Shaping a nanobody against an actinomycete acetyltransferase

The target is ribosomal protein S18-alanine N-acetyltransferase from Actinomycetes, or possibly one domain of it. Its site spans helices, strands and loops, mixing acidic side chains with aromatic and other nonpolar ones.

Target: MRTAADRPAGVGSRAVVRPMRWQDLAQVTALEERLYPDSAWSPAMWWGELAARPRRHYLVVDLDPDSPRPVVAGYAGLTLAGHTADVMTIGVDPAQRGLGRGGELLSALHEHARGRGAREMLLEVRADNRAALALYAAHGYRTVSVRRGYYQPAGVDAIVQRHELSGGPALTGD

Starting nanobody: QVQLVETGGGLVQPGGSLRLSCTASGFTSGFARMTWYRQAPGKQRELVAVISRRGGGTNYTDSVRGRFTISRDNTKNMVYLQMNSLKPEDTAVYYCNVEYDDSWGQGTQVTVSS

A model of the two together, with the target as the first chain:
């Protein structure tokens, strides 16, 4: 196995993916506004997502987990509906792109969903997002639907994809 | 828990316009795909339009494409359906709904009649 530079830290020793906490929200909302300046989710909406556990589950990438001041470089979350999990969002700091952060977040979402008894994970992605499509293909996603002209005004299709969560455990009592 | 209230329906002549609003309460409504449905008398409820979680993606049933526009304002937790060039066949009770939620509001009646 090769472990090329898949762990460059921004600050501190190593990065981890961990549950999002209310203390992360200042950094999450700041990153959200940089990634989605016209459609950022508000701080109140983010508080609502944290309060909606276990139906909603959110994670962050923390570049400095040993510090009392975390450095949030990415976030992701899912919703659970019976045996289906659906990716709500995945956002990665542009400075951390190309370092595997999206895959780390996605794998952690799969692990959580599997532990909650989900049998499948769904997501929706722009047809012109080559990097995301490549990531999802590498994680076993397959296209199940195309929503033509979904993203306006440009008319970009949305690709709906599904990954089967094999070996899913029995539902926990959380 | 999501609570949905639809408003803006009414009686309008063919060719007219209406703007429906969906007010969602609860913190999760702003992060969800939202769908407008309609139900004409004696018919099954049918999908009209869907909007993505961030508002940049939309899709429509063929019979309303080009005439109806779904939009959202996440700062107000509001979803809208602008209906132009209305036809008698658009007469129905219109409902909004949140993905993965079985709850329904009371809907808003749209009647297109000369």

Numbering runs sequentially along each chain, without an antibody scheme. All structures and binding changes here are computed predictions, not measurements. Each variant is built from, and compared with, the best design so far, and substitutions are always in the binder.

Q: In CDR3, Tyr100 lies against target Thr79, Ala81 and Asp86, hydrogen-bonding to Asp86 and, through its backbone, to Arg55. What does p.Tyr100Ser do?

A: Predicted affinity falls sharply, and no reliable pose emerges. Serine keeps a hydroxyl but probably lacks the reach and surface to replace the ring.

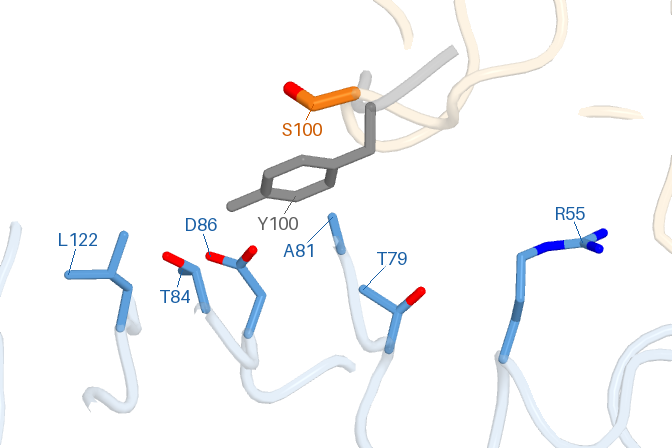
p.Tyr100Ser near target Thr79, Ala81 and Asp86, with the old side chain gray, the new one orange and target residues blue. Throughout, dashed lines are the polar contacts of just the one model drawn; the text follows the consensus of the predictions, so the two can differ.

Q: Ala32 in CDR1 only grazes target Arg56. How does p.Ala32Ser fare?

A: It is expected to help and is kept. The added hydroxyl probably turns a marginal contact into the hydrogen bond now modelled with target Arg56.

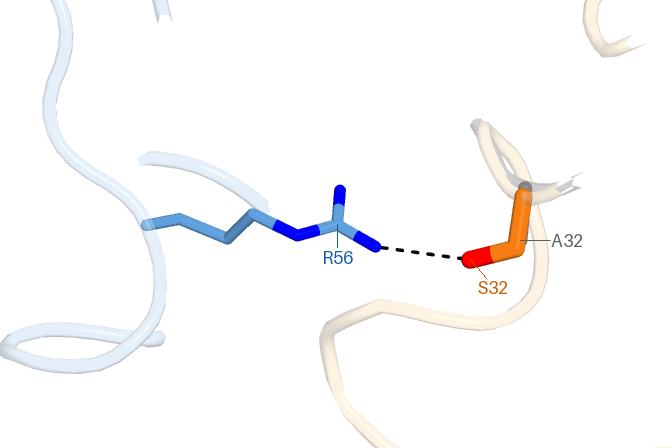
p.Ala32Ser beside target Arg56.

Q: Phe31 in CDR1 rests on target Trp41, Met45, Trp46, Glu49 and Met88, and Asn59 in CDR2 on Tyr150. What follows from p.Phe31Ile with p.Asn59Val?

A: Predicted affinity rises, and both carry forward. Ile31 keeps those contacts except Trp46, while Val59 touches target Arg147 as well as Tyr150. Branched nonpolar side chains may fit these surfaces well, though neither can be credited alone.

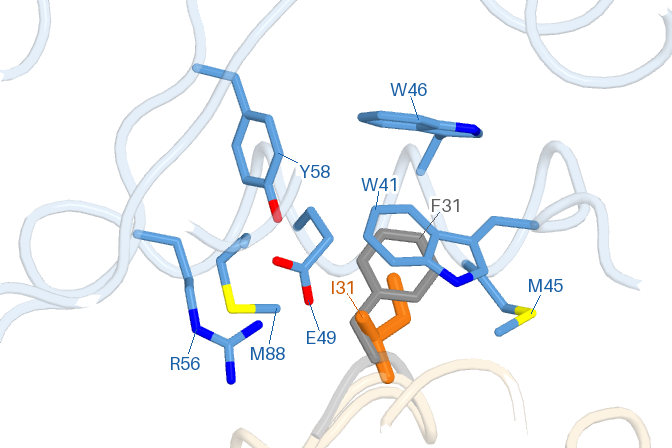
p.Phe31Ile among target Trp41, Met45, Trp46, Glu49 and Met88.

Q: Ser32 bonds to target Arg56, Gly57 in CDR2 brushes Tyr150 and Tyr151, and Tyr100 sits on Thr79, Ala81 and Asp86. What about p.Ser32Ala, p.Gly57Met and p.Tyr100Leu?

A: This variant is much less likely to bind, by the model, and has no dependable pose. Removing two hydrogen-bonding groups and enlarging a glycine could each contribute.

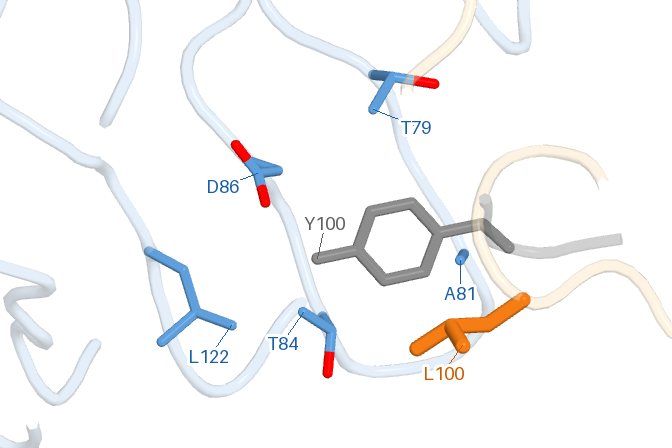
p.Tyr100Leu near target Thr79, Ala81 and Asp86, with the variant laid onto the earlier pose.

Q: Gly56 in CDR2 makes a backbone-to-backbone hydrogen bond with target Gln152. What is the effect of p.Gly56Arg?

A: It is expected to hurt and is dropped. The backbone bond survives, the arginine finds no partner, and binder Phe27 gains a contact with target Ala51. These contacts do not explain the decline.

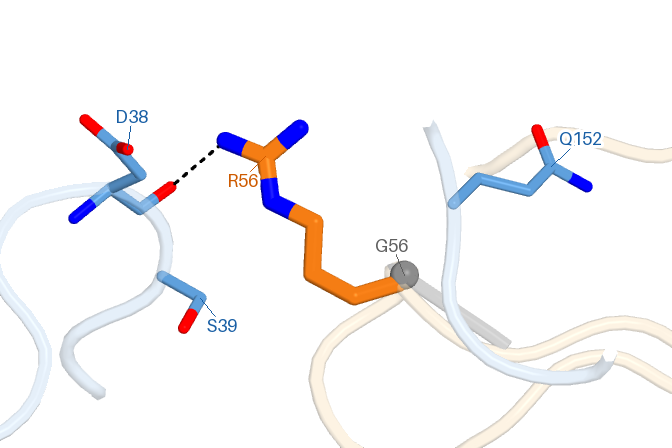
p.Gly56Arg near target Asp38, Ser39 and Gln152.

Q: In CDR1, Phe27 grazes target Ala52, and Arg33 forms salt bridges with Asp86 and Glu124 despite nearby Arg147. Ser52 in CDR2 touches target Tyr150. What comes of p.Phe27Tyr, p.Arg33Gly and p.Ser52Asp?

A: Predicted affinity falls steeply. Tyr27 and Gly33 make no lasting contact, and Asp52, still against Tyr150, sits close to target Glu124. Losing a positive charge and adding a negative one probably suits this acidic patch poorly.

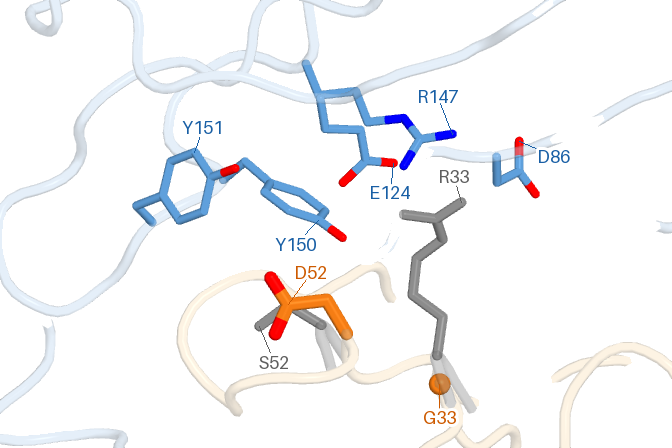
p.Arg33Gly and p.Ser52Asp near target Asp86, Glu124, Arg147 and Tyr150.

Q: Ser29 in CDR1 hydrogen-bonds to target Glu49, and Ile31 nestles against Trp41, Met45, Glu49 and Met88. How do p.Ser29Phe and p.Ile31Phe fare?

A: The variant is less likely to bind, by the model. Phe29 has no stable contact, Phe31 trades target Met45 for Trp46 and Tyr58, and binder Arg54 stops packing against Ser39. The lost Glu49 hydrogen bond is one plausible cause.

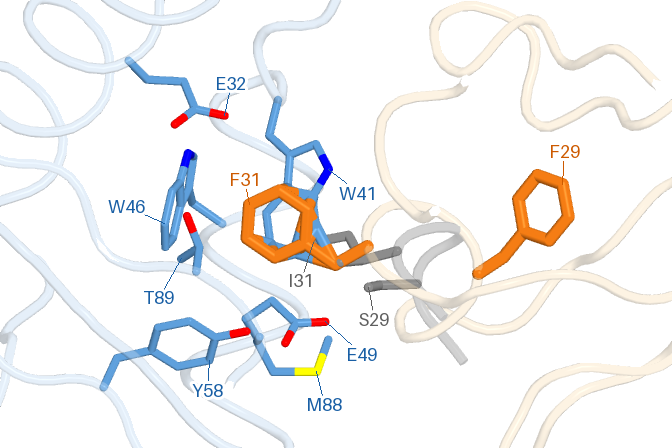
p.Ile31Phe and p.Ser29Phe near target Trp41, Trp46, Glu49, Tyr58 and Met88.

Q: With Ser29 and Ile31 making those same contacts, and Gly57 skimming target Tyr150 and Tyr151, what do p.Ser29Asn, p.Ile31Phe and p.Gly57Tyr do?

A: Together they are expected to hurt badly, leaving no trustworthy pose. The starting design accommodates Phe31, so suspicion leans toward the other two, without proof.

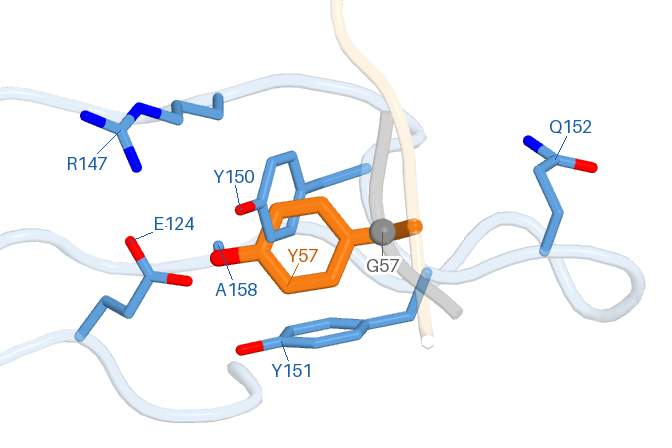
p.Gly57Tyr near target Tyr150, Tyr151 and Gln152, with the variant laid onto the earlier pose.

Q: Ser52 touches target Tyr150, and Tyr100 both contacts and hydrogen-bonds to Asp86. What happens with p.Ser52His and p.Tyr100Phe?

A: Predicted affinity falls a long way, and the pose is uncertain. Phenylalanine lacks tyrosine's hydroxyl and histidine may crowd Tyr150, so either could be responsible.

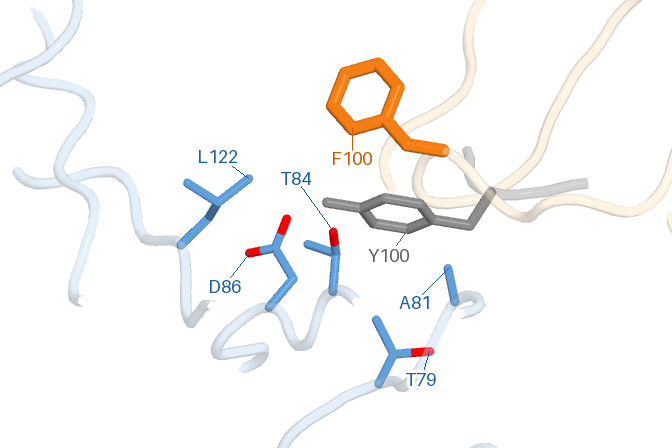
p.Tyr100Phe beside target Thr79, Ala81 and Asp86.

Q: Arg54 in CDR2 forms a salt bridge with target Glu32, lies against Tyr36, Ser39 and Trp41, and hydrogen-bonds to Thr89 and the Ser39 backbone. Ser29 bonds to target Glu49, and Thr58 pairs backbones with Tyr150. What about p.Ser29Ala, p.Arg54Gln and p.Thr58Asn?

A: By the model, this variant is far less likely to bind, and it cannot be placed with confidence. Neutral glutamine cannot form the salt bridge, nor alanine the side-chain hydrogen bond, and both losses may matter.

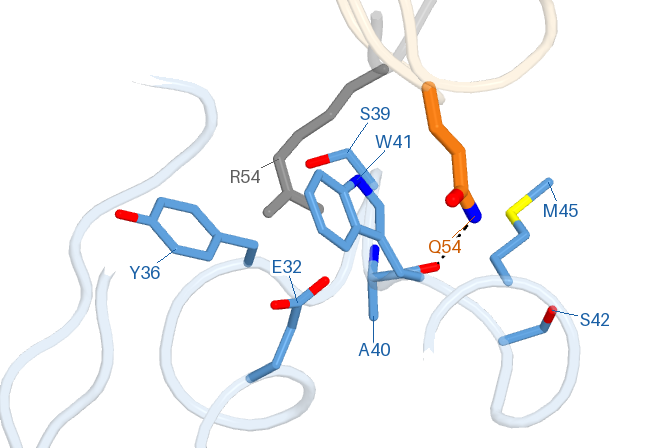
p.Arg54Gln near target Glu32, Tyr36, Ser39 and Trp41.

Q: What does p.Ser29Phe do alone, replacing the serine bonded to target Glu49?

A: It is expected to hurt greatly, with no reliable pose. This suggests that a small hydrogen-bond donor suits the spot. Why the loss is milder alongside Phe31 is unclear.

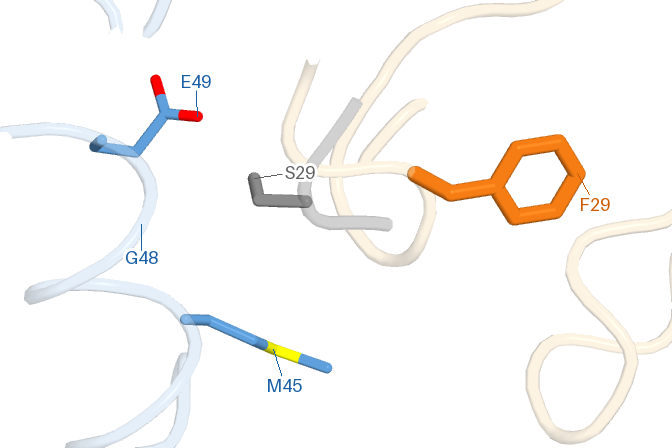
p.Ser29Phe near target Met45, Gly48 and Glu49.

Q: Arg54 reaches target Glu32 past Tyr36 and Trp41, while Gly57 lightly meets Tyr150 and Tyr151. How do p.Arg54Ile and p.Gly57Val fare?

A: Predicted affinity falls heavily, and no convincing pose forms. Isoleucine offers none of arginine's polar side-chain contacts, and valine may restrict the loop, but the effects cannot be separated.

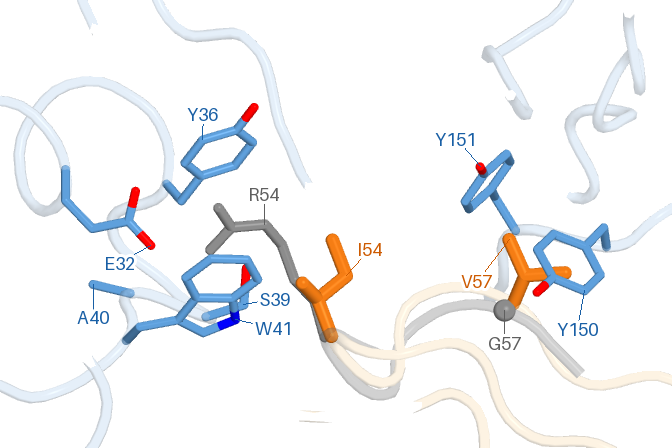
p.Arg54Ile and p.Gly57Val near target Glu32, Trp41 and Tyr150, with the variant laid onto the earlier pose.

Q: Val50 in CDR2 has no lasting target contact, Gly56 pairs backbones with target Gln152, and Asp101 in CDR3 grazes Arg55. What follows from p.Val50Leu, p.Gly56Arg and p.Asp101Asn?

A: The variant is more likely to bind, by the model, and all three are kept. Leu50 reaches target Tyr150, binder Arg56 adds a salt bridge with Asp38 to its backbone bond, and Asn101 makes no stable contact. Because p.Gly56Arg alone lowers predicted affinity, any benefit from it seems to depend on its companions.

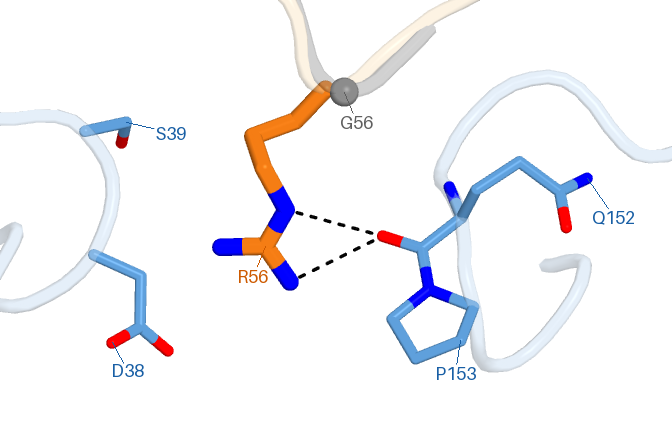
p.Gly56Arg near target Asp38, Ser39 and Gln152.

Q: Arg53 in CDR2 forms a salt bridge with target Asp86, bonds to the Val87 backbone and rests on Met88. What does p.Arg53Asn do?

A: Predicted affinity falls markedly. Asn53 manages only a hydrogen bond to the target's Met88 backbone, and binder Arg56 loses its bridge to Asp38. Length and positive charge both appear useful here.

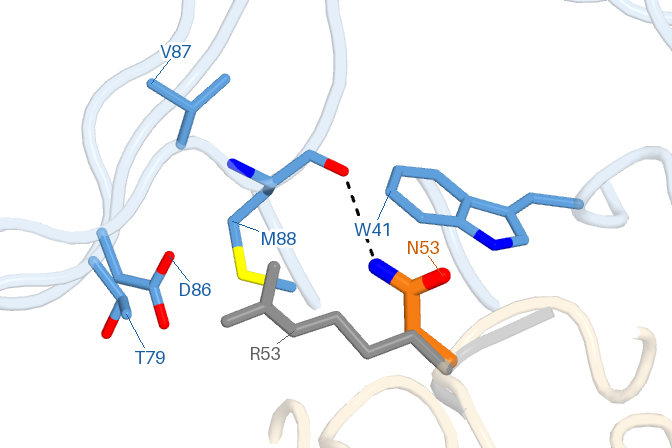
p.Arg53Asn near target Asp86, Val87 and Met88.

Q: Ser52 lies against target Tyr150, and Arg54 engages Glu32, Tyr36, Ser39, Trp41 and Thr89. What comes of p.Ser52Ala with p.Arg54Lys?

A: The pair is expected to hurt severely, and the pose changes. Ala52 hardly meets Tyr150, while Lys54 bridges to target Asp86, bonds to Trp41 and the Val87 backbone, and touches Met88. Charge alone may not replace arginine's branched hydrogen-bonding tip, though Ala52 could also be responsible.

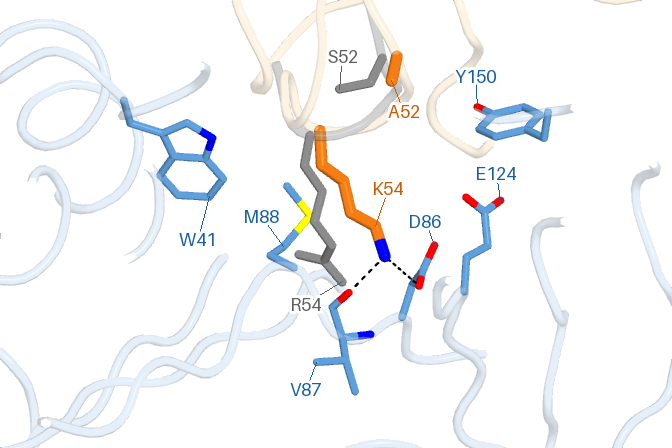
p.Arg54Lys and p.Ser52Ala near target Trp41, Asp86, Met88 and Tyr150, with the old binder laid onto the new pose.

The best design overall carries p.Phe31Ile, p.Ala32Ser, p.Val50Leu, p.Gly56Arg, p.Asn59Val and p.Asp101Asn. Its predicted affinity is far above the start's, and its interface is confidently modelled, although target Arg56 now bonds to the Ile31 backbone instead of Ser32.

Final nanobody: QVQLVETGGGLVQPGGSLRLSCTASGFTSGISRMTWYRQAPGKQRELVALISRRGRGTVYTDSVRGRFTISRDNTKNMVYLQMNSLKPEDTAVYYCNVEYNDSWGQGTQVTVSS

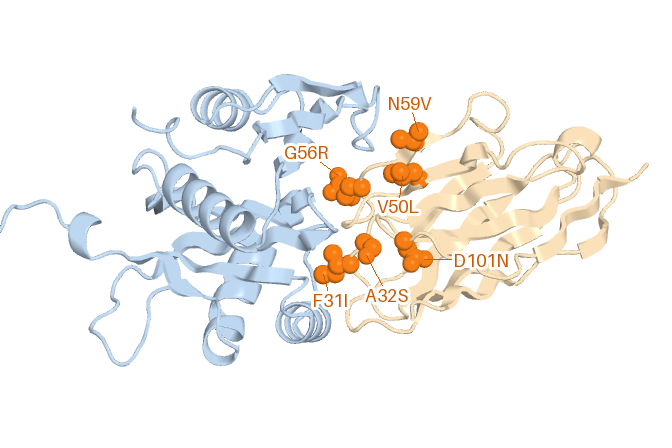
The final complex, with the target pale blue, the binder pale orange and side chains that differ from the start as orange spheres.

The predictions favor binder arginines facing this target's acids: Arg33 at Asp86 and Glu124, Arg53 at Asp86, Arg54 at Glu32 and, in the right company, Arg56 at Asp38. They favor a small donor, Ser29, at target Glu49 and Tyr100's ring at Thr79, Ala81 and Asp86, with Ser32 preferred to alanine. Nonpolar Ile31 suits target Trp41, Met45 and Met88, while Leu50, Val59, small Ser52 and the Thr58 backbone gather around target Tyr150.

The firmest predicted warnings, from single substitutions, are against shrinking binder Tyr100, shortening and neutralizing Arg53, or putting a ring at 29. Combined variants also argue against replacing Arg33 or Arg54, enlarging Gly57, or placing an acid at 52.